Client: The target is a YbaB/EbfC DNA-binding family protein from Tsukamurella: MSIATSTNGGLRVRANDQGTPLQITIEPGELRREPQELANAIVRLCAEAATSAGLARRAELERAGVAEPVLRALRLPEPPPRTPSAVVDEGIDSWLRRG

The starting antibody Fv is: VH: QVQLVQSGAEVKKPGASVKVSCKASGYTFTSYIMHWVRQAPGQGLEWMGYIFAKDGAKKYNEKFKGKATMTSDTSASTAYMELSSLRSDDTAVYYCARETLSHPYVLDYWGQGTTVTVSS VL: DIVMTQSPSTLSASVGDRVTITCKASQSIGSSLAWYQQKPGKAPKLLISDASTLESGVPSRFSGSGSGTEFTLTISSLQPDDFATYFCQQTFQLPATFGQGTKLEIK

Computed backbone of the complex, before any changes:
């Protein structure tokens, strides 16, 4: 199972190892959002949870010794390259100007 | 085997700050939500908030907004909680705890706790 | 905030006894309740999730029941290792509130 959350923690999706959403959690404050914005946010989280589930399944198969060509044939997502450093919340331009 | 190891006990004066660390091992740090829970001497448990290291999502108990700041370092598999402007009633044991994947807010593994004492 | 009220606050019992601890919620929480055991100087340990699901490695003498607003933790035959403080936690919504605890003492 995998989890995706909104940035403020008010929306969550839990998905199985096939990427199917099993549970959607909506904190009460989220119901004050514009309905289409809320719906779109949930769809994005479902997609994120599915990708996370596929990455977790890929890692499990790699530990079991499944070769890269087989993993590609299963259409499992590949992990993105890690960034070398964290980015602060106001972006790099704002950060650099402050020093 | 899942393990959460917290930083050692701290003794601070009123007005100071403290930063407690929680190093995770035995699982994929970015796949699980980490919570912070405190326990004042002789008291029950009080939920403080959580952080999801995967994307930096955070939620604070309103009681601790402005007091607590949660961060994480994914490369070190470590969660942090900083407490500012310490007062004597901040004296407590502070726990990190991992949320299970099967149910929201259920905490399956806990750190050993960090005692923060704020002396007058 | 959902208030969780445990009873009793302290319970004295002997090895071999059957004990029951009650937890009440100020509103319906369905089955979204967890139980924890805490020994002096130690972190809490998860015993039960979702009102009645026993966590792996927890002895079968522990059981949970209830739904809605009233829940129980039962220890069918008390062992020396079971003397501790027990907490319930509602897992229905944030803030995830805990009961005040029940201290189980040796008689």
């Amino acid at each position: 199972m995998s989890i995706a959350t909104s940035t403020n923690g008010g929306l969550r999706v839990r998905a199985n190892d096939q990427g199917t959403p099993l549970q959607i959690t909506i904190e009460p404050g989220e119901l004050r959002r514009e309905p289409q914005e809320l719906a779109n946010a949930i769809v994005r989280l479902c997609a994120e949870a599915a990708t996370s589930a596929g990455l977790a399944r890929r890692a499990e198969l790699e530990r079991a010794g499944v070769a890269e060509p087989v993993l590609r044939a299963l259409r499992l997502p590949e992990p993105p390259p890690r960034t070398p450093s964290a980015v602060v919340d106001e972006g790099i331009d704002s950060w650099l100007r402050r020093g | 085997q899942v393990q959460l190891v917290q930083s050692g006990a701290e003794v601070k004066k009123p007005g100071a700050s403290v930063k407690v660390s929680c190093k995770a091992s035995g699982y994929t740090f970015t796949s699980y939500i980490m919570h912070w829970v405190r326990q004042a001497p002789g008291q029950g448990l009080e939920w403080m908030g959580y952080i999801f290291a995967k994307d930096g999502a955070k939620k604070y108990n309103e009681k601790f907004k402005g007091k607590a700041t949660m961060t994480s370092d994914t490369s070190a598999s470590t969660a942090y909680m900083e407490l500012s402007s310490l007062r004597s009633d901040d004296t407590a044991v502070y726990y990190c705890a991992r949320e299970t994947l099967s149910h929201p807010y259920v905490l399956d593994y806990w750190g050993q706790g960090t005692t923060v004492t704020v002396s007058s | 905030d959902i208030v969780m009220t445990q009873s009793p606050s302290t319970l004295s019992a002997s090895v071999g006894d059957r004990v029951t601890i009650t937890c009440k919620a100020s509103q319906s929480i369905g089955s979204s309740l967890a139980w924890y055991q805490q020994k002096p100087g130690k972190a809490p340990k998860l015993l039960i999730s979702d009102a009645s699901t026993l966590e792996s490695g927890v002895p079968s003498r522990f059981s949970g029941s209830g739904s809605g607003t009233e829940f129980t933790l039962t220890i069918s035959s008390l062992q020396p290792d079971d003397f501790a403080t027990y907490f319930c936690q509602q897992t229905f919504q944030l803030p995830a509130t805990f009961g005040q605890g029940t201290k189980l003492e040796i008689k």

Where do they meet?

Consultant: Mainly along the target's strands and loops, from Met1 to Glu27. Numbering is sequential along each chain, and antibody residues are marked VH or VL. However plausible, these structures and binding effects are computed, not measured.

Client: What do VH Tyr50Ala and Glu99Asp do?

Consultant: The candidate ranks worse than the parent sequence, meaning the best design so far, and has no reliable pose. VH Tyr50 originally meets target Gly9 and Arg12, while VH Glu99 forms salt bridges with target Arg12 and Arg14. Shorter side chains may not reach.

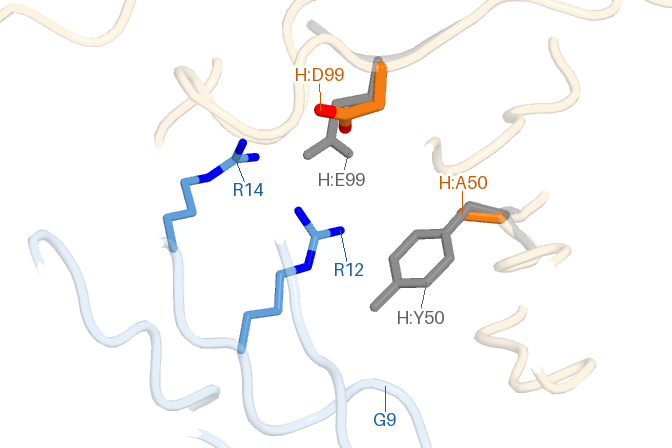
VH Tyr50Ala and Glu99Asp overlaid on the parent pose, with old side chains gray, new ones orange, and target Gly9, Arg12 and Arg14 blue. Here and below, any dashes link polar atoms that lie close in one sampled model; some don't hold up in repeat predictions, and the text doesn't count them.

Client: And VH Lys58His with Pro104Ser?

Consultant: Predicted binding is about unchanged, so the parent sequence stays. VH 58 loses its backbone hydrogen bond to target Thr7. VH 104 trades packing against target Arg14 and Gln23 for packing and hydrogen bonding with Arg12, perhaps offsetting that loss.

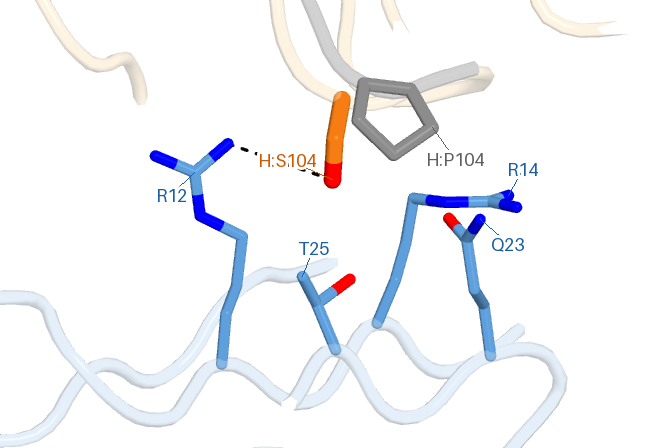
VH Pro104Ser beside target Arg12, Arg14, Gln23 and Thr25.

Client: What about VH Tyr50Val and Phe52Met?

Consultant: That ranks worse, with no dependable placement. The VH Tyr50 ring lies against target Arg12, and VH Phe52 against target Ile3 and Thr5. Nonaromatic replacements may cover these surfaces less well.

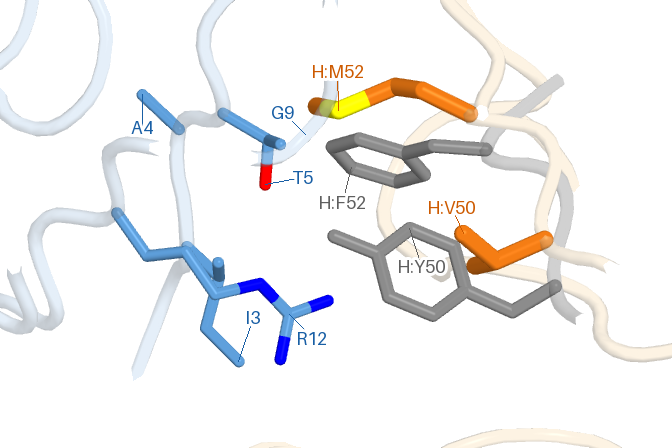
VH Tyr50Val and Phe52Met with target Ile3, Thr5, Gly9 and Arg12.

Client: VH Phe52Trp with Ser102Leu?

Consultant: Predicted binding is weaker, and the new contacts are uncertain. Tryptophan may crowd target Ile3 and Thr5, where phenylalanine fits. Leucine also adds bulk where VH Ser102 only grazes target Met1 and Arg14.

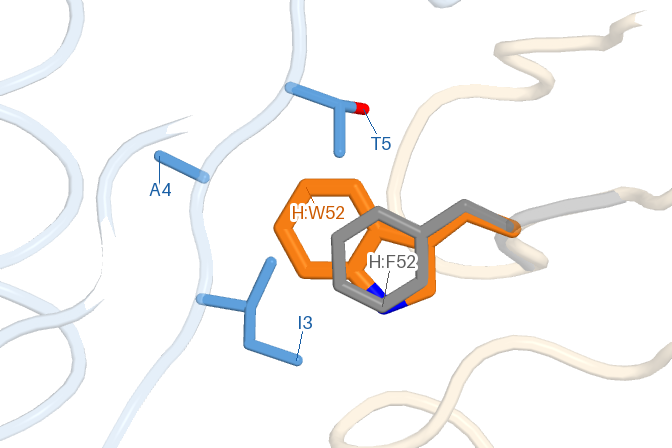
VH Phe52Trp overlaid on the parent pose near target Ile3, Ala4 and Thr5.

Client: How do VH Asp55Asn and Ala57Asn fare?

Consultant: They rank worse. In the parent sequence, VH Asp55 hydrogen bonds to target Thr5 and VH Ala57 rests against target Thr7. The latter spot may need a small residue, but without a trustworthy pose the cause stays open.

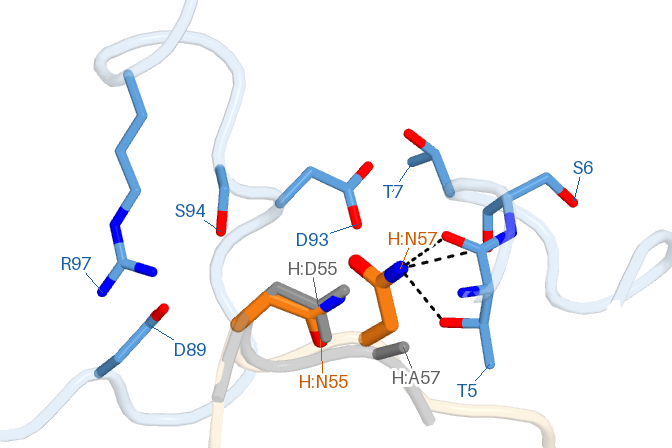
VH Asp55Asn and Ala57Asn with target residues including Thr5, Ser6 and Thr7.

Client: And VH Ser31Phe with Thr100Gln?

Consultant: This candidate is predicted to bind worse and cannot be placed confidently. VH Ser31 merely brushes target Ile3, and VH Thr100 uses its backbone to bond to target Arg14, so the old contacts do not explain the decline.

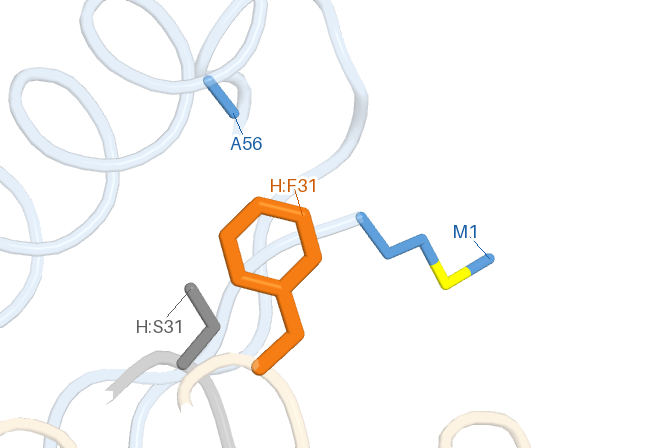
VH Ser31Phe with target Met1 and Ala56.

Client: What happens with VH Leu101Val and Pro104Met?

Consultant: The pair ranks worse, leaving the pose unresolved. Valine may fall short of target Met1 and Ile3, which VH Leu101 covers. Replacing VH Pro104, which sits against target Arg14 and Gln23, could also alter the loop.

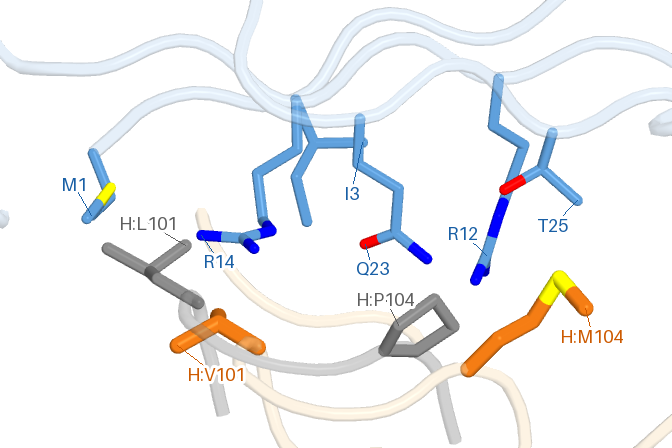
VH Leu101Val and Pro104Met near target Met1, Ile3, Arg14 and Gln23.

Client: VH Lys54Val and Leu101Ala?

Consultant: Predicted binding is weaker, with no clear arrangement. Valine lacks the amine of VH Lys54, a hydrogen-bond partner of target Ser52 and the Ile3 backbone. Alanine offers target Met1 and Ile3 less hydrophobic surface than leucine. Either could matter.

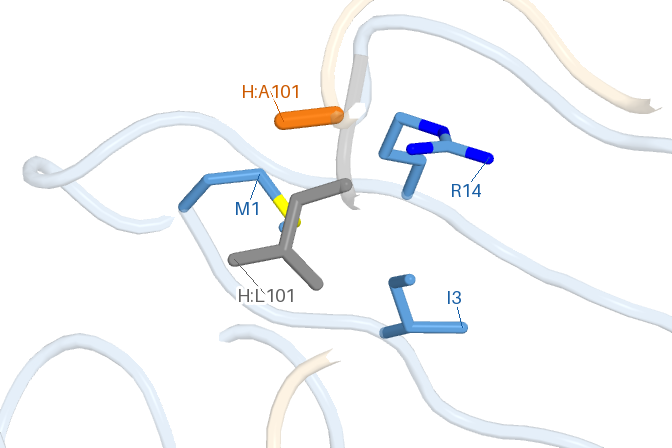
VH Leu101Ala beside target Met1, Ile3 and Arg14.

Client: What about VH Asp55Asn with VL Leu94Ile?

Consultant: It ranks better and becomes the parent sequence. VH Asn55 hydrogen bonds to both the side chain and backbone of target Thr5, and removing aspartate's charge plausibly eases repulsion from target Glu48. VL 94 still rests against target Glu27, which gains a salt bridge with VH Lys59, although VH Lys54, Lys58 and Tyr105 lose hydrogen bonds. This casts suspicion on VH Ala57Asn in the earlier pairing.

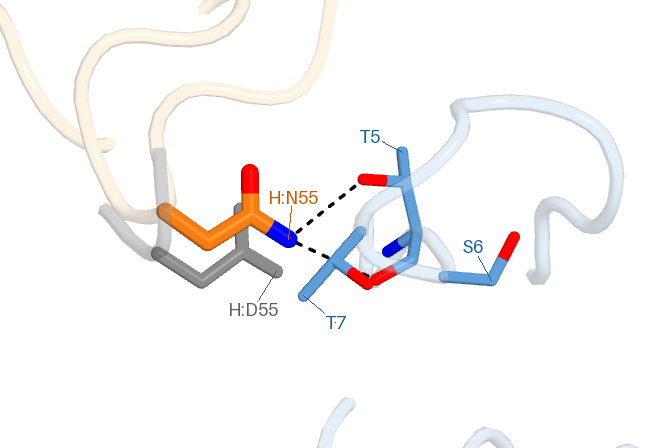
VH Asp55Asn beside target Thr5, Ser6 and Thr7.

Client: And VH Pro104Asp with Tyr105Ser?

Consultant: Predicted binding is far stronger, and both substitutions carry forward. Where proline leaned on target Gln23, VH Asp104 forms salt bridges with target Arg12 and Arg14 and hydrogen bonds to Thr25. VH Ser105 gives up tyrosine's packing against target Arg12, and VH Lys59 leaves target Glu27. Charge pairing probably outweighs these losses, though neither substitution is tested alone.

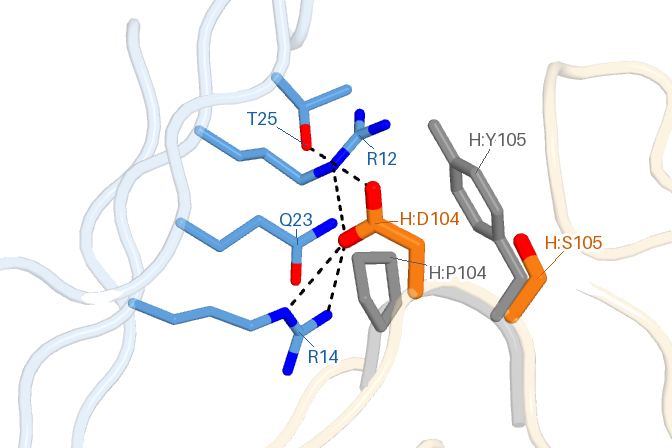
VH Pro104Asp and Tyr105Ser with target Arg12, Arg14, Gln23 and Thr25.

Client: How about VH Phe52Asn and Leu101Met?

Consultant: That ranks far worse, with no credible pose. VH Phe52 and Leu101 both press against target Ile3. A small polar amide and a more flexible methionine may loosen this hydrophobic cluster.

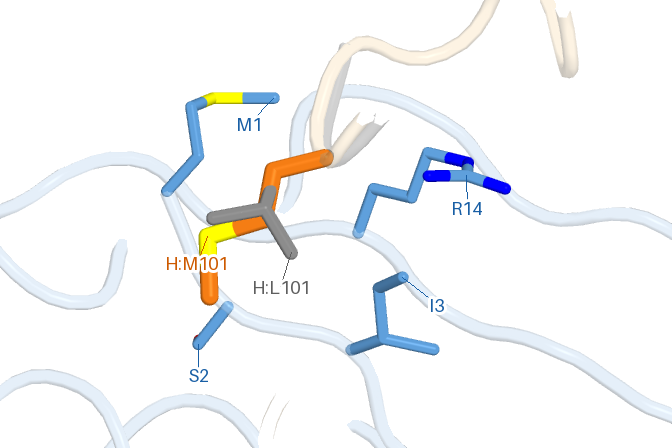
VH Leu101Met overlaid on the parent pose near target Met1, Ser2, Ile3 and Arg14.

Client: VH Ile33Phe with Ala57His?

Consultant: The candidate is predicted to bind far worse. VH Ile33 fits against target Ile3, and VH Ala57 against target Thr7. Rings may be too bulky there, although the new geometry is uncertain.

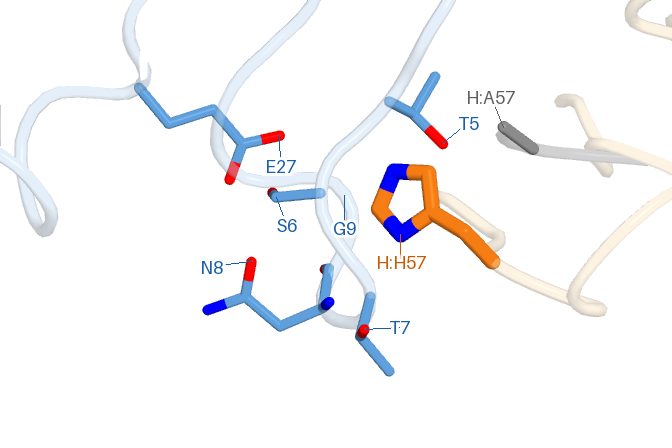
VH Ala57His with target Thr5 through Gly9 and Glu27.

Client: What do VH Asp104Leu and VL Ile94His do?

Consultant: They rank far worse. VH Leu104 touches target Arg12 but loses the salt bridges and the bond to target Thr25, and VH Tyr50 also loses its hold on that arginine. VL His94 replaces packing with a hydrogen bond to target Glu27, apparently too little to offset the missing charge.

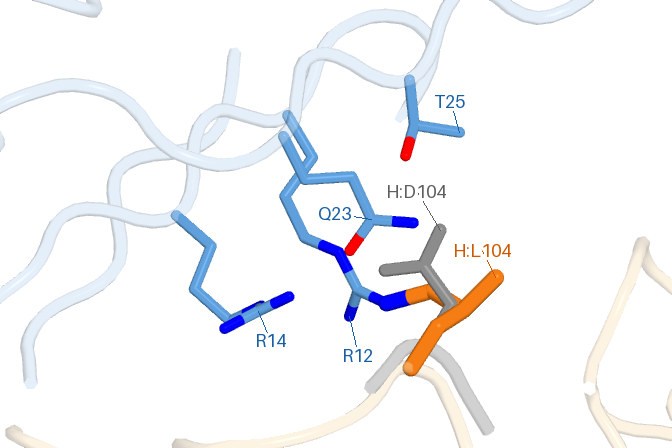
VH Asp104Leu beside target Arg12, Arg14, Gln23 and Thr25.

Client: And VH Tyr50Phe with Lys59Ser?

Consultant: This candidate is predicted to bind better and takes over as the parent sequence. VH Phe50 loses tyrosine's hydrogen bonds to target Gly9 and Arg12 but packs against both, suggesting the ring matters more than the hydroxyl. VH Ser59 only skims target Gly9, where lysine packed. Elsewhere, VH Lys58 regains its backbone bond to target Thr7, VL Gln93 meets target Pro28, and the VL Ile94 backbone bonds to target Glu27, while VH Asn55 loses its bond to the target Thr5 side chain.

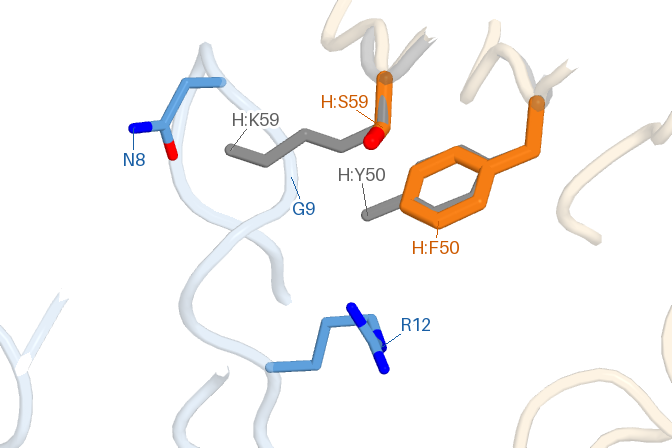
VH Tyr50Phe and Lys59Ser near target Asn8, Gly9 and Arg12, with the old binder overlaid on the new pose.

Client: What about VH Asp104Glu and VL Gln93His?

Consultant: Predicted binding is weaker. VH Glu104 keeps the salt bridges but loses the hydrogen bond to target Thr25, so length may matter alongside charge. VL His93 stays against target Pro28 and adds a hydrogen bond to Glu27, but its own effect is unclear.

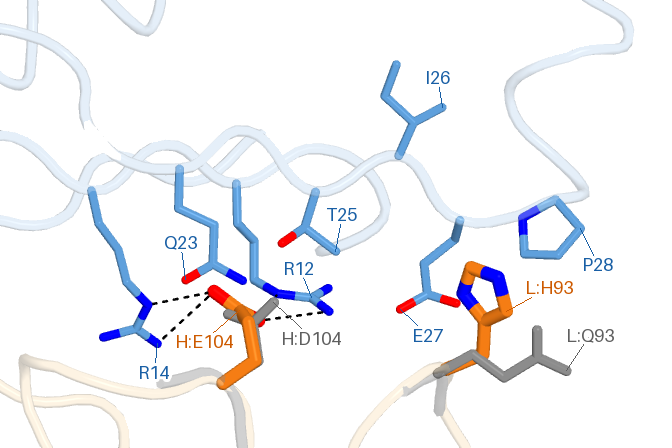
VH Asp104Glu and VL Gln93His with target Arg12, Arg14, Thr25, Glu27 and Pro28.

Client: VH Leu101Phe with Ser102Gly?

Consultant: That ranks worse. VH Phe101 keeps leucine's contacts and adds target Ser2, while VH 102 remains peripheral. However, the pose shifts, separating VH Ile33 from target Ile3 and breaking the VH Thr100 backbone bond to target Arg14. Extra bulk or glycine's flexibility could be responsible.

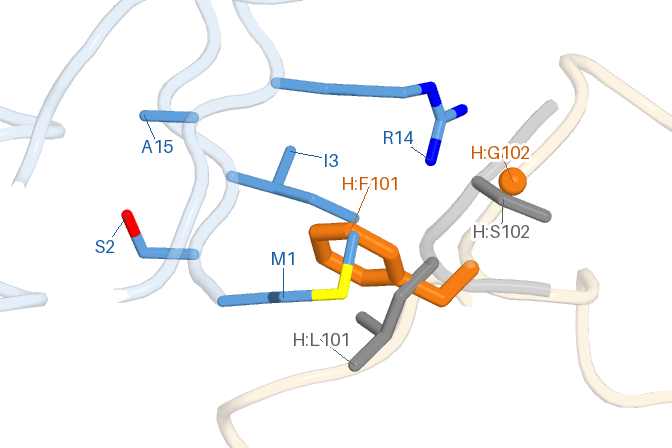
VH Leu101Phe and Ser102Gly near target Met1, Ser2, Ile3 and Arg14.

Client: Which design ranks best overall?

Consultant: The one carrying VH Tyr50Phe, Asp55Asn, Lys59Ser, Pro104Asp and Tyr105Ser with VL Leu94Ile, which ranks far better than the start: VH: QVQLVQSGAEVKKPGASVKVSCKASGYTFTSYIMHWVRQAPGQGLEWMGFIFAKNGAKSYNEKFKGKATMTSDTSASTAYMELSSLRSDDTAVYYCARETLSHDSVLDYWGQGTTVTVSS VL: DIVMTQSPSTLSASVGDRVTITCKASQSIGSSLAWYQQKPGKAPKLLISDASTLESGVPSRFSGSGSGTEFTLTISSLQPDDFATYFCQQTFQIPATFGQGTKLEIK

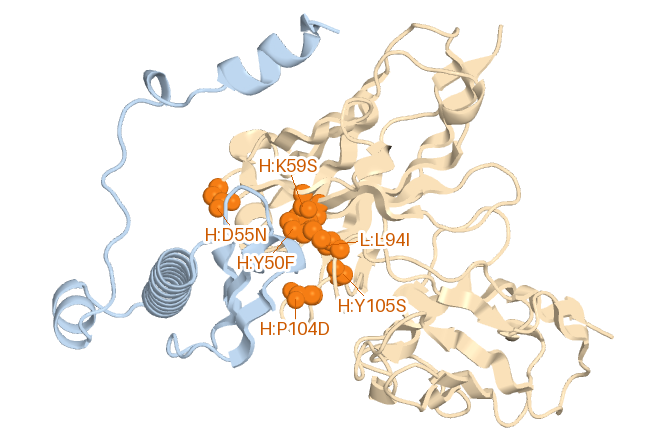
The final complex, with the target pale blue, the binder pale orange and substituted side chains as orange spheres.

Client: So what does this target want from a binder?

Consultant: The predictions favor acidic side chains facing its arginines: VH Glu99 at target Arg14, and a short aspartate at VH 104 reaching target Arg12, Arg14 and Thr25. They also favor hydrophobic VH Ile33, Phe52 and Leu101 around target Ile3, a phenyl ring at VH 50 against target Gly9 and Arg12, a neutral amide at VH 55 beside target Thr5, and a small residue at VH 57. Backbone hydrogen bonds from VH Lys58, Thr100 and Leu101 add support, as do VL Gln93 and Ile94 against target Pro28 and Glu27.

They argue against removing the charge or lengthening the side chain at VH 104, enlarging VH 33 or 57, losing the ring at VH 50, and reshaping VH 52 or 101. Because the substitutions come in pairs, each single-position preference remains an inference.